# Side-chain changes in a nanobody designed against a Rhizobium DUF6894 protein

Target, a DUF6894 domain-containing protein from Rhizobium: MLYYFNLCSDDWIDIDQQGVDLPTLEDARREADRAAREMVAELVLENRRIDGLRFEIADQDGNRLETVRFRDVIRFE

Starting nanobody: QLQLVESGGGLVQAGGSMRLSCAASRNIIYWHAGWHRQAPGKQRELVAKIYRDGTDYADSVKGRFTISRDNTKNTVYLQMNSLKVEDTAVYYCAAIFGNPLLDYWGQGTQVTVSS

Predicted complex (target, then binder):
């Protein structure tokens, strides 16, 4: 099934119009988590805030299936 | 940090073709990528951009240049056809995240078009 990984902030949205073919929503969640961790690493190195950033996983009809917040992909405790 | 290394530049005759490559040190599938150029005494200008689902070109290169990417090799390409002397410049690869939130640049590769 095609899953679309929209990158969202409070002020803007970067729409994924291509999508990625993955077997399950769980696979899509894992991919979003992996990608978010990479992005957080770069943002930390550049002293940028990560709050408000998230992936919104959608289907081809634009229905939001899952949210992966960048703040949630890091362990603090 | 993400590193970008350009290659493929050099000397080419007007009317000729050349392909530039930009190798990224890691996966950039969720990044926009692009090529900019700077001729001597001029400001850096956008040449081409590749989004996750589309492309954009400067008017001066439309129909002659094609940007593409190979995500399995973490590489962005610029195919330059029908080259003109005015295309002579240093070409810089860029990777851009967000609108933009981060941008990284290569060190550039010289393209010289002789008449």
């Amino acid at each position: 099934m095609l899953y679309y990984f929209n990158l969202c902030s409070d002020d803007w949205i970067d729409i994924d119009q291509q999508g990625v073919d993955l077997p399950t929503l769980e696979d899509a969640r894992r991919e979003a988590d992996r990608a978010a961790r990479e992005m957080v690493a770069e943002l930390v190195l550049e002293n940028r805030r990560i709050d408000g950033l998230r992936f919104e996983i959608a289907d081809q009809d634009g229905n939001r299936l899952e949210t992966v917040r960048f703040r949630d992909v890091i362990r603090f405790e | 940090q993400l590193q970008l290394v350009e290659s493929g530049g050099g000397l080419v005759q007007a009317g000729g073709s050349m392909r530039l490559s930009c190798a990224a040190s890691r996966n950039i599938i969720y990044w926009h990528a692009g090529w900019h150029r700077q001729a001597p005494g001029k400001q850096r200008e956008l040449v081409a951009k590749i989004y996750r689902d589309g492309t954009d070109y400067a008017d001066s290169v439309k129909g002659r240049f094609t940007i593409s990417r190979d995500n399995t090799k973490n590489t962005v390409y610029l195919q330059m056809n029908s080259l003109k002397v005015e295309d002579t410049a240093v070409y810089y690869c860029a990777a851009i995240f967000g609108n933009p939130l981060l941008d990284y640049w290569g060190q550039g590769t010289q393209v010289t078009v002789s008449s």

The site spans a helix and a neighbouring strand and loop. The target's helix presents acidic E31, E42 and E46 alongside nonpolar A35, M39 and L43. Its strand residues F5, L7 and F55 add hydrophobic surface, while the loop carries polar D14, D16, Q17 and Q18. The binder's CDR1 and CDR3 mainly face the helix and hydrophobic surface, and CDR2 faces the loop.

All structures and binding effects here are inferred by computation, not observed in experiments. Each chain is numbered sequentially, without an antibody numbering scheme. Every trial changes the binder and is compared with the parent, the best design so far.

## 1. R52Q and L102W

R52Q with L102W ranks far lower than the starting design. In the parent, binder R52 forms a salt bridge with target D14, and binder L102 rests against target E42, L43 and E46. The variant cannot be placed reliably, so its contacts are unknown, and neither change can be singled out.

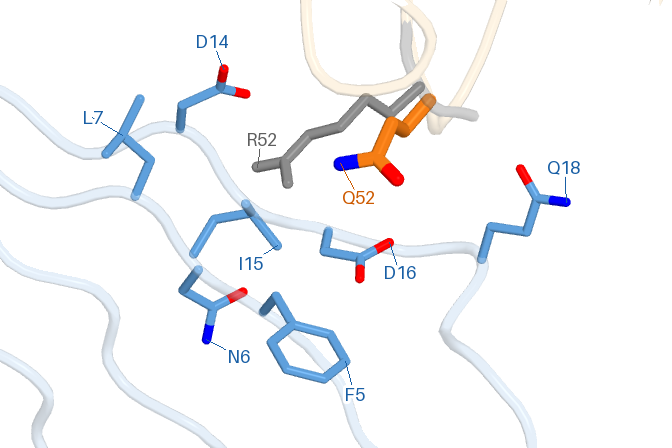
R52Q laid onto the parent's pose near target F5, D14 and D16, with the old side chain gray, the new one orange and target residues blue. Dashes in these pictures mark polar contacts in a single prediction; the text goes by what most predictions agree on, which may be fewer bonds.

## 2. Y30R

Y30R makes the design far less likely to bind, by the model. The tyrosine lies against target F5, A35, M39 and F55 and hydrogen-bonds to E31. No dependable pose emerges for arginine, whose charge probably suits this largely nonpolar pocket poorly.

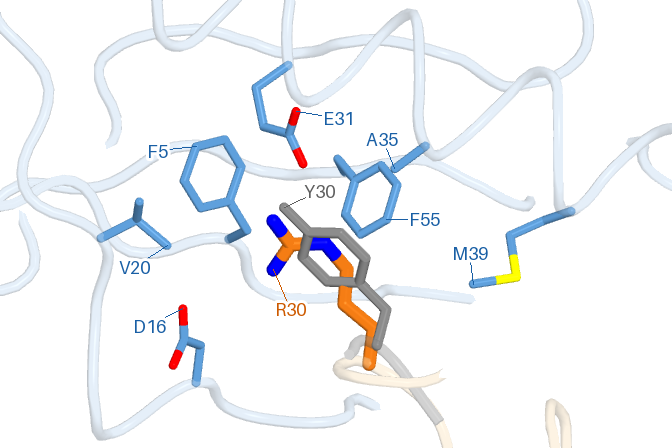
Y30R laid onto the parent's pose among target F5, E31, M39 and F55.

## 3. R26Y and Y104K

Together, R26Y and Y104K rank far lower. Both original residues hold target E42, the arginine through a salt bridge and the tyrosine through a hydrogen bond. Disturbing both may loosen the grip on the helix, although the variant's pose is too uncertain to tell.

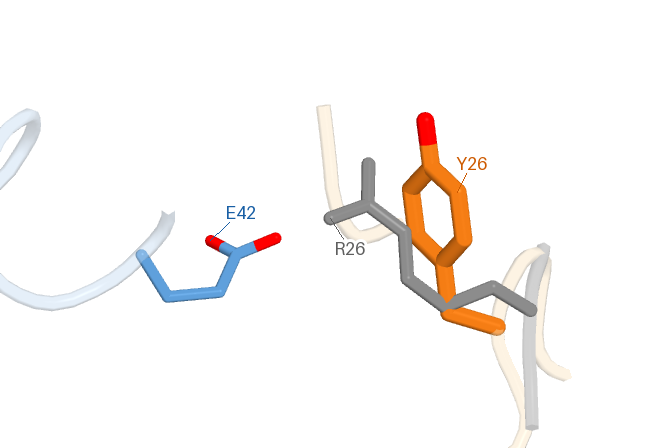
R26Y laid onto the parent's pose beside target E42.

## 4. D53G and G54N

With D53G and G54N, the design ranks far higher and becomes the parent. Packing against target Q17 passes from binder position 53 to the new N54. Binder R52 trades a hydrogen bond to the backbone of target F5 for a backbone-to-backbone bond with Q17, and its salt bridge now goes to target D16.

Glycine's flexibility may let CDR2 align with the loop, and removing a negative charge near an acidic surface may also help. The two changes are not tested separately.

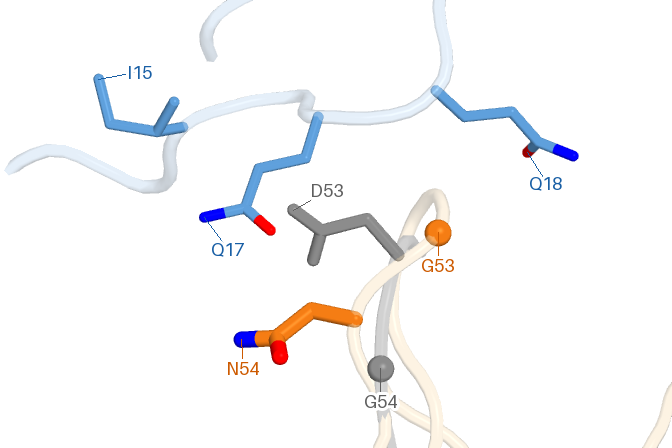
D53G and G54N beside target I15, Q17 and Q18.

## 5. Y30F

Y30F ranks lower than the new parent. Phenylalanine keeps the ring's contacts with target F5, A35, M39 and F55 but cannot hydrogen-bond to E31. This suggests that the tyrosine hydroxyl contributes something beyond the ring's packing.

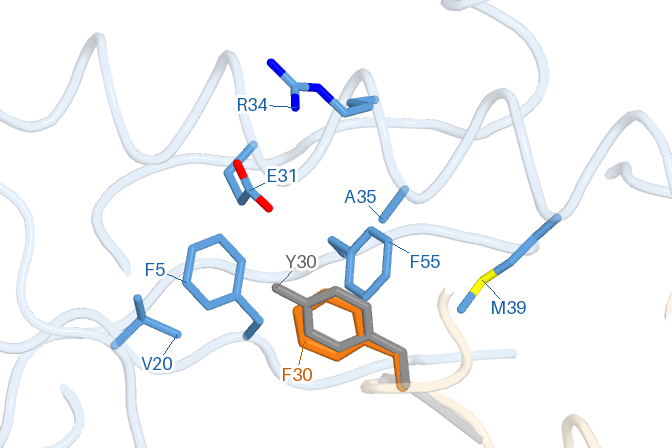
Y30F among target F5, E31, A35, M39 and F55.

## 6. R52N and N54V

By the model, a variant carrying R52N and N54V is far less likely to bind. Binder N52 still touches target D16 but lacks the salt bridge and the backbone pairing with Q17 and Q18. Valine preserves the packing on target Q17, so the visible losses centre on binder position 52.

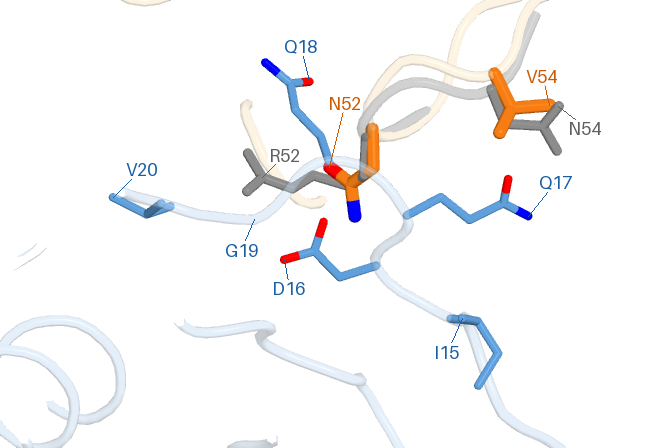
R52N and N54V along target D16, Q17 and Q18.

## 7. R52Q and G53S

Pairing R52Q with G53S ranks lower. Glutamine stays against target D16 without arginine's salt bridge or backbone bonds, while serine, like glycine, only grazes target Q17 and Q18. Binder N54 gains a hydrogen bond to target Q17, apparently too little to compensate.

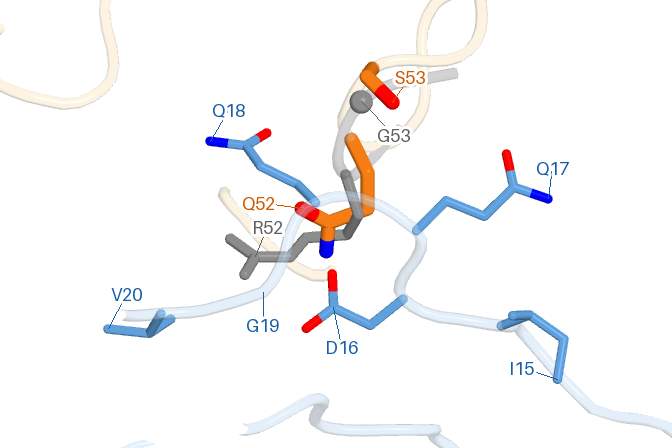
R52Q and G53S beside target D16, Q17 and Q18.

## 8. R52W

R52W alone ranks far lower. Tryptophan leaves the polar loop for target F5, V20, E31, A35 and F55, while binder Y30 loses contact with target F5. The two aromatic residues seem to compete for one pocket, leaving the loop without its arginine partner.

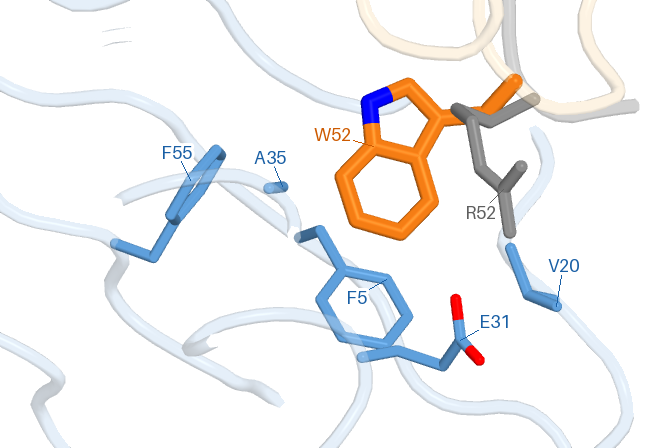
R52W near target F5, V20, E31 and F55, with the parent laid onto the new pose.

## 9. Y51N and L102N

Y51N and L102N leave the design far less likely to bind, by the model. Each swaps packing for a hydrogen bond, binder N51 to target D14 and binder N102 to target R48. The leucine's cover over target E42, L43 and E46 disappears, as does the salt bridge from binder R52 to target D16. The new bonds, which must compete with water, probably cannot repay these losses.

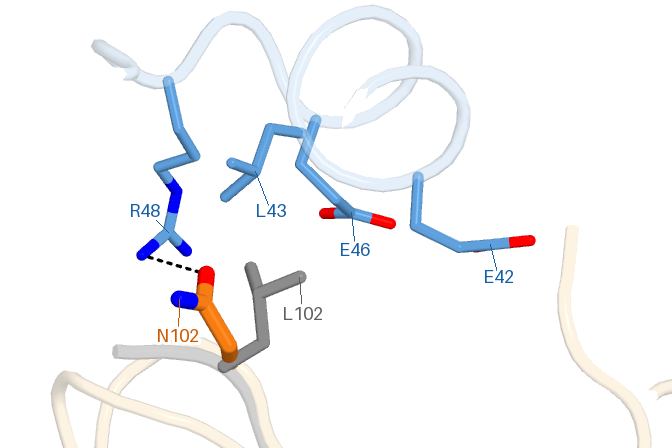
L102N beside target E42, L43, E46 and R48.

## 10. G98Y and L101F

The combination of G98Y and L101F ranks far lower. Glycine only brushes target W12 and D14, and tyrosine finds no lasting partner. Phenylalanine gives up leucine's packing on target L43 and L53, making a backbone hydrogen bond to R48 instead. Added bulk at either position may unseat CDR3.

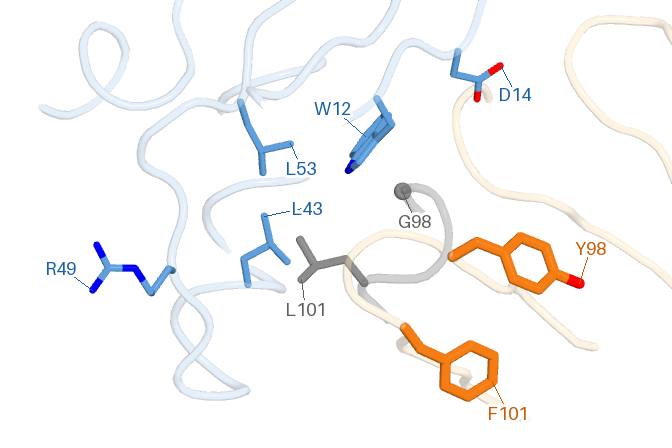
G98Y and L101F near target W12, D14, L43 and L53.

## 11. R52N

On its own, R52N ranks far lower. A hydrogen bond to target D16 replaces the salt bridge, the packing and the backbone pairing with Q17 and Q18. The short, neutral side chain is thus enough to produce a large drop like that of trial 6, without N54V.

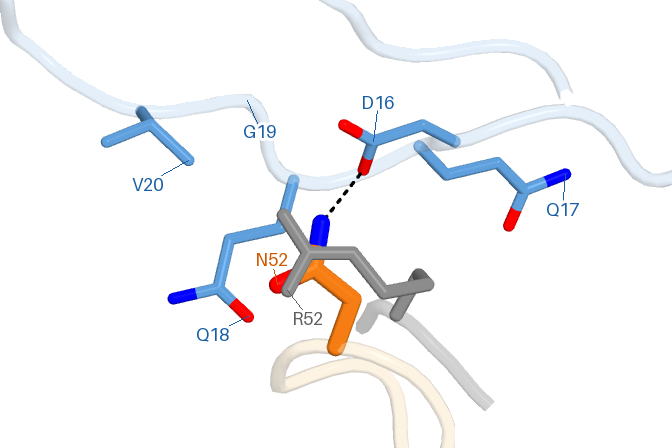
R52N beside target D16, Q17, Q18 and G19.

## 12. Y30V and Y104V

The model rates Y30V with Y104V as far less likely to bind. In the parent, binder Y30 fills the pocket by target F5 and F55, and binder Y104 hydrogen-bonds to target E42 and E46. Valine has neither the reach nor the hydroxyl for these roles, but there is no trustworthy pose to confirm that explanation.

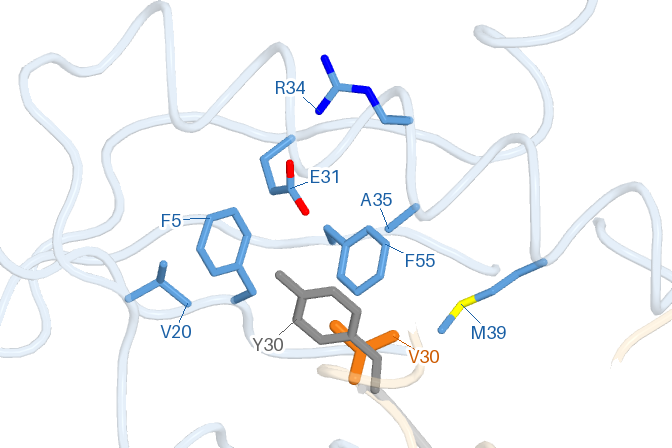
Y30V among target F5, E31, M39 and F55.

## 13. G53H

G53H ranks far lower. Where glycine makes little contact, histidine packs against target Q18 and forms a backbone hydrogen bond to it. However, binder R52 loses its backbone pairing with target Q17 and Q18. A bulky residue here appears to gain contacts at the expense of its neighbour's more valuable ones.

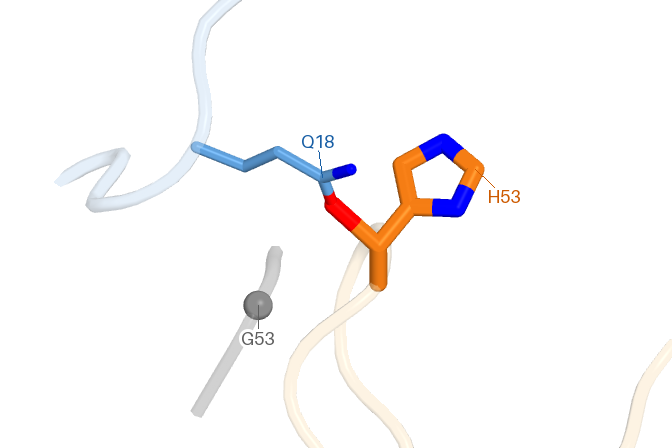
G53H beside target Q18.

## 14. Y30S

With Y30S, the design is far less likely to bind, by the model. Serine just reaches target A35 and loses F5, M39, F55 and the bond to E31. Read with trial 5, this suggests that the hydroxyl needs a ring to position it and fill the pocket.

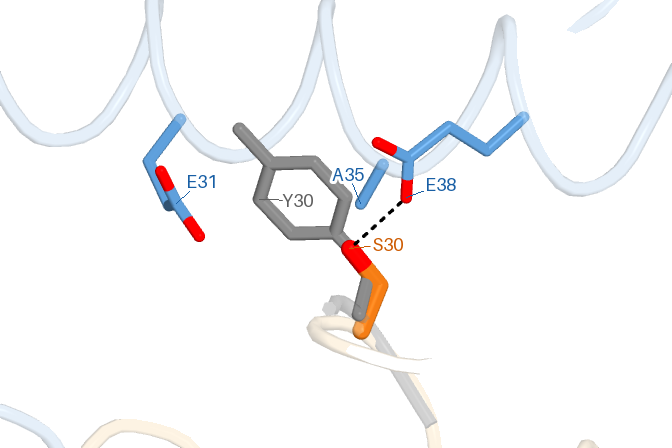
Y30S near target E31, A35 and E38, with the parent laid onto the new pose.

## 15. F97I

F97I ranks higher and is carried forward. Isoleucine keeps contact with target M39 and L43 but gives up L7 and F70. Meanwhile, binder Y51 gains packing on target L7 and I15 and a hydrogen bond to the backbone of F5. The smaller hydrophobic residue may give CDR2 room to settle.

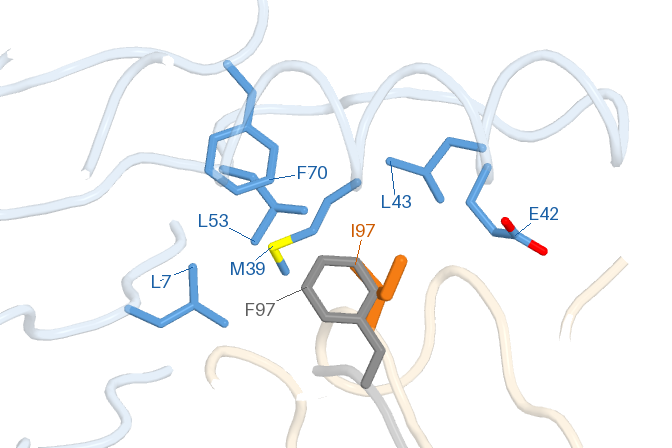
F97I among target L7, M39, L43 and F70.

## 16. L102W

Against this parent, L102W ranks lower. Tryptophan retains target E46 and R48 but loses E42 and L43, and binder L101 loses its backbone bond to target R48. The broad ring probably fits the helix surface less closely than leucine does.

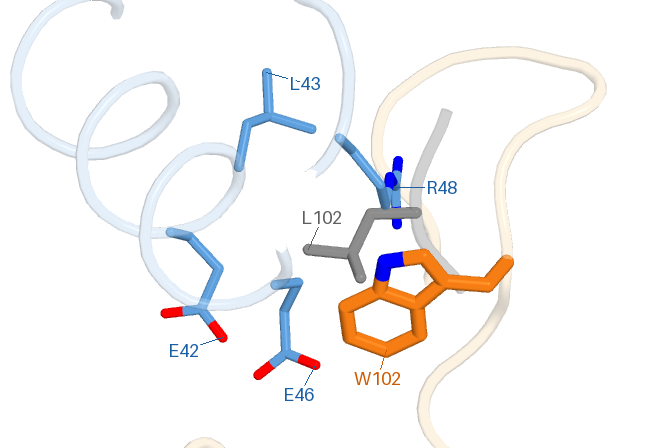
L102W beside target E42, L43, E46 and R48.

## 17. Y30R and G98S

Y30R combined with G98S ranks far lower. The variant has no reliable placement, as in trial 2. Binder G98 only skims target W12, so removing tyrosine from the pocket at target F5, A35 and F55 is the likelier cause, though serine may contribute.

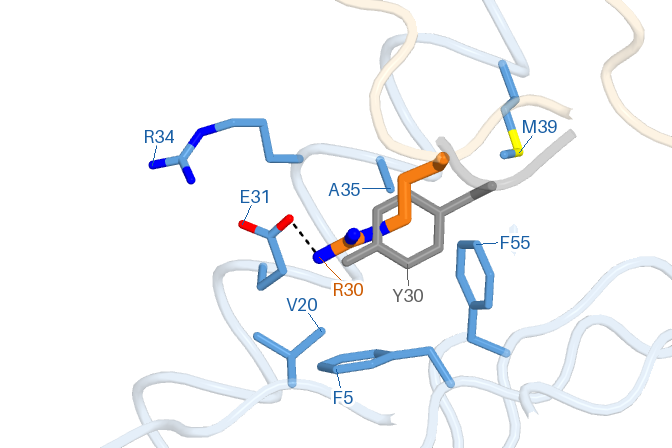
Y30R among target F5, E31, A35 and F55.

## 18. N27R and R52E

N27R with R52E is less likely to bind, by the model. Binder R27 replaces a hydrogen bond to target E38 with salt bridges to E31 and E38, but approaches the target's positive R34. Binder E52 keeps the backbone pairing with target Q17 and Q18, yet sets a negative charge beside D16. The retained pairing or the new salt bridges may cushion the charge reversal.

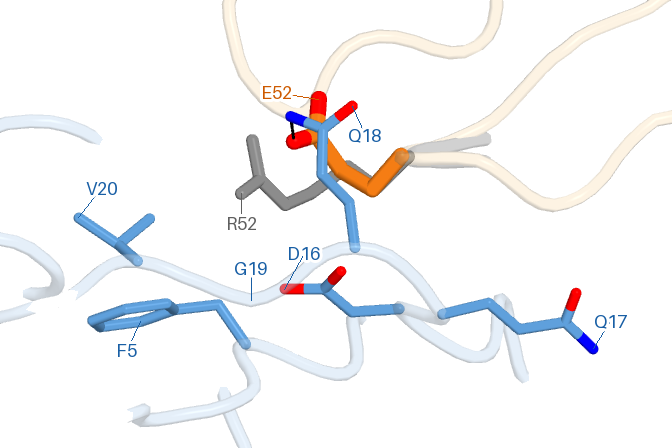
R52E beside target D16, Q17, Q18 and G19.

## 19. Y51H and I97L

Y51H and I97L together rank higher, and both are kept. Histidine touches only target D14, shedding tyrosine's contacts with F5, L7, I15 and D16. Leucine packs against target L7 and M39 instead of M39 and L43. Binder Y30 regains target M39, and binder R52 adds packing and a hydrogen bond with target Q18. Better seating of these two residues may explain the gain, which cannot be assigned to either change alone.

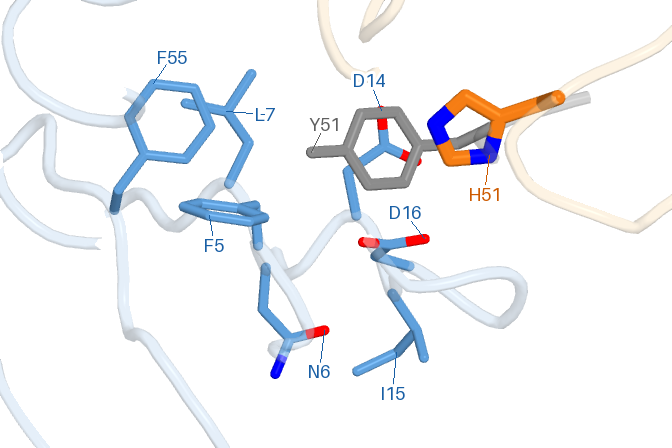
Y51H near target F5, L7, D14, I15 and D16.

## What the predictions favor

The best design comes from trial 19. It carries Y51H, D53G, G54N and F97L relative to the start, ranks far higher than that design, and has a confidently predicted interface.

Final nanobody: QLQLVESGGGLVQAGGSMRLSCAASRNIIYWHAGWHRQAPGKQRELVAKIHRGNTDYADSVKGRFTISRDNTKNTVYLQMNSLKVEDTAVYYCAAILGNPLLDYWGQGTQVTVSS

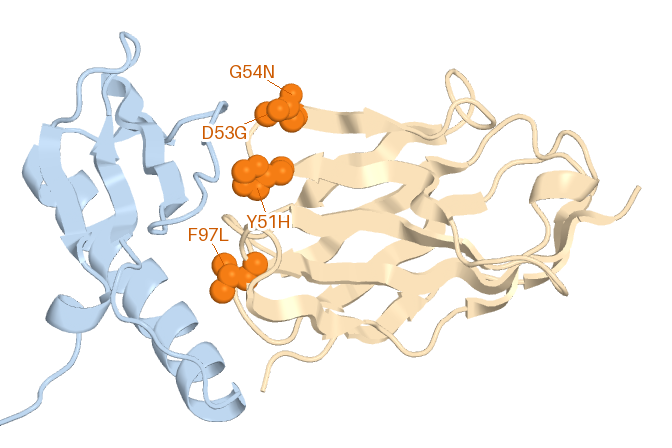
The final complex, with the target pale blue, the binder pale orange and side chains that differ from the start as orange spheres.

The predictions favor two anchors on the binder. Tyrosine at 30 fills the pocket of target F5, A35, M39 and F55 while bonding to E31. Arginine at 52 bridges to target D16 and pairs its backbone with Q17 and Q18. Beside it, glycine at 53 with asparagine at 54 is the best combination tried.

In CDR3, they favor medium-sized aliphatic residues, with leucines at binder positions 97, 101 and 102 covering target L7, M39, L43 and L53. Leucine at 97 is supported only together with histidine at 51. Binder R26 and Y104 supply polar partners for target E42, although they, like binder L101, are tested only in paired changes.

The predictions disfavor small or positively charged residues at binder position 30, any tested replacement of R52, and added bulk at 53 or 102. Above all, they favor keeping the tyrosine and arginine anchors seated over adding contacts that displace them.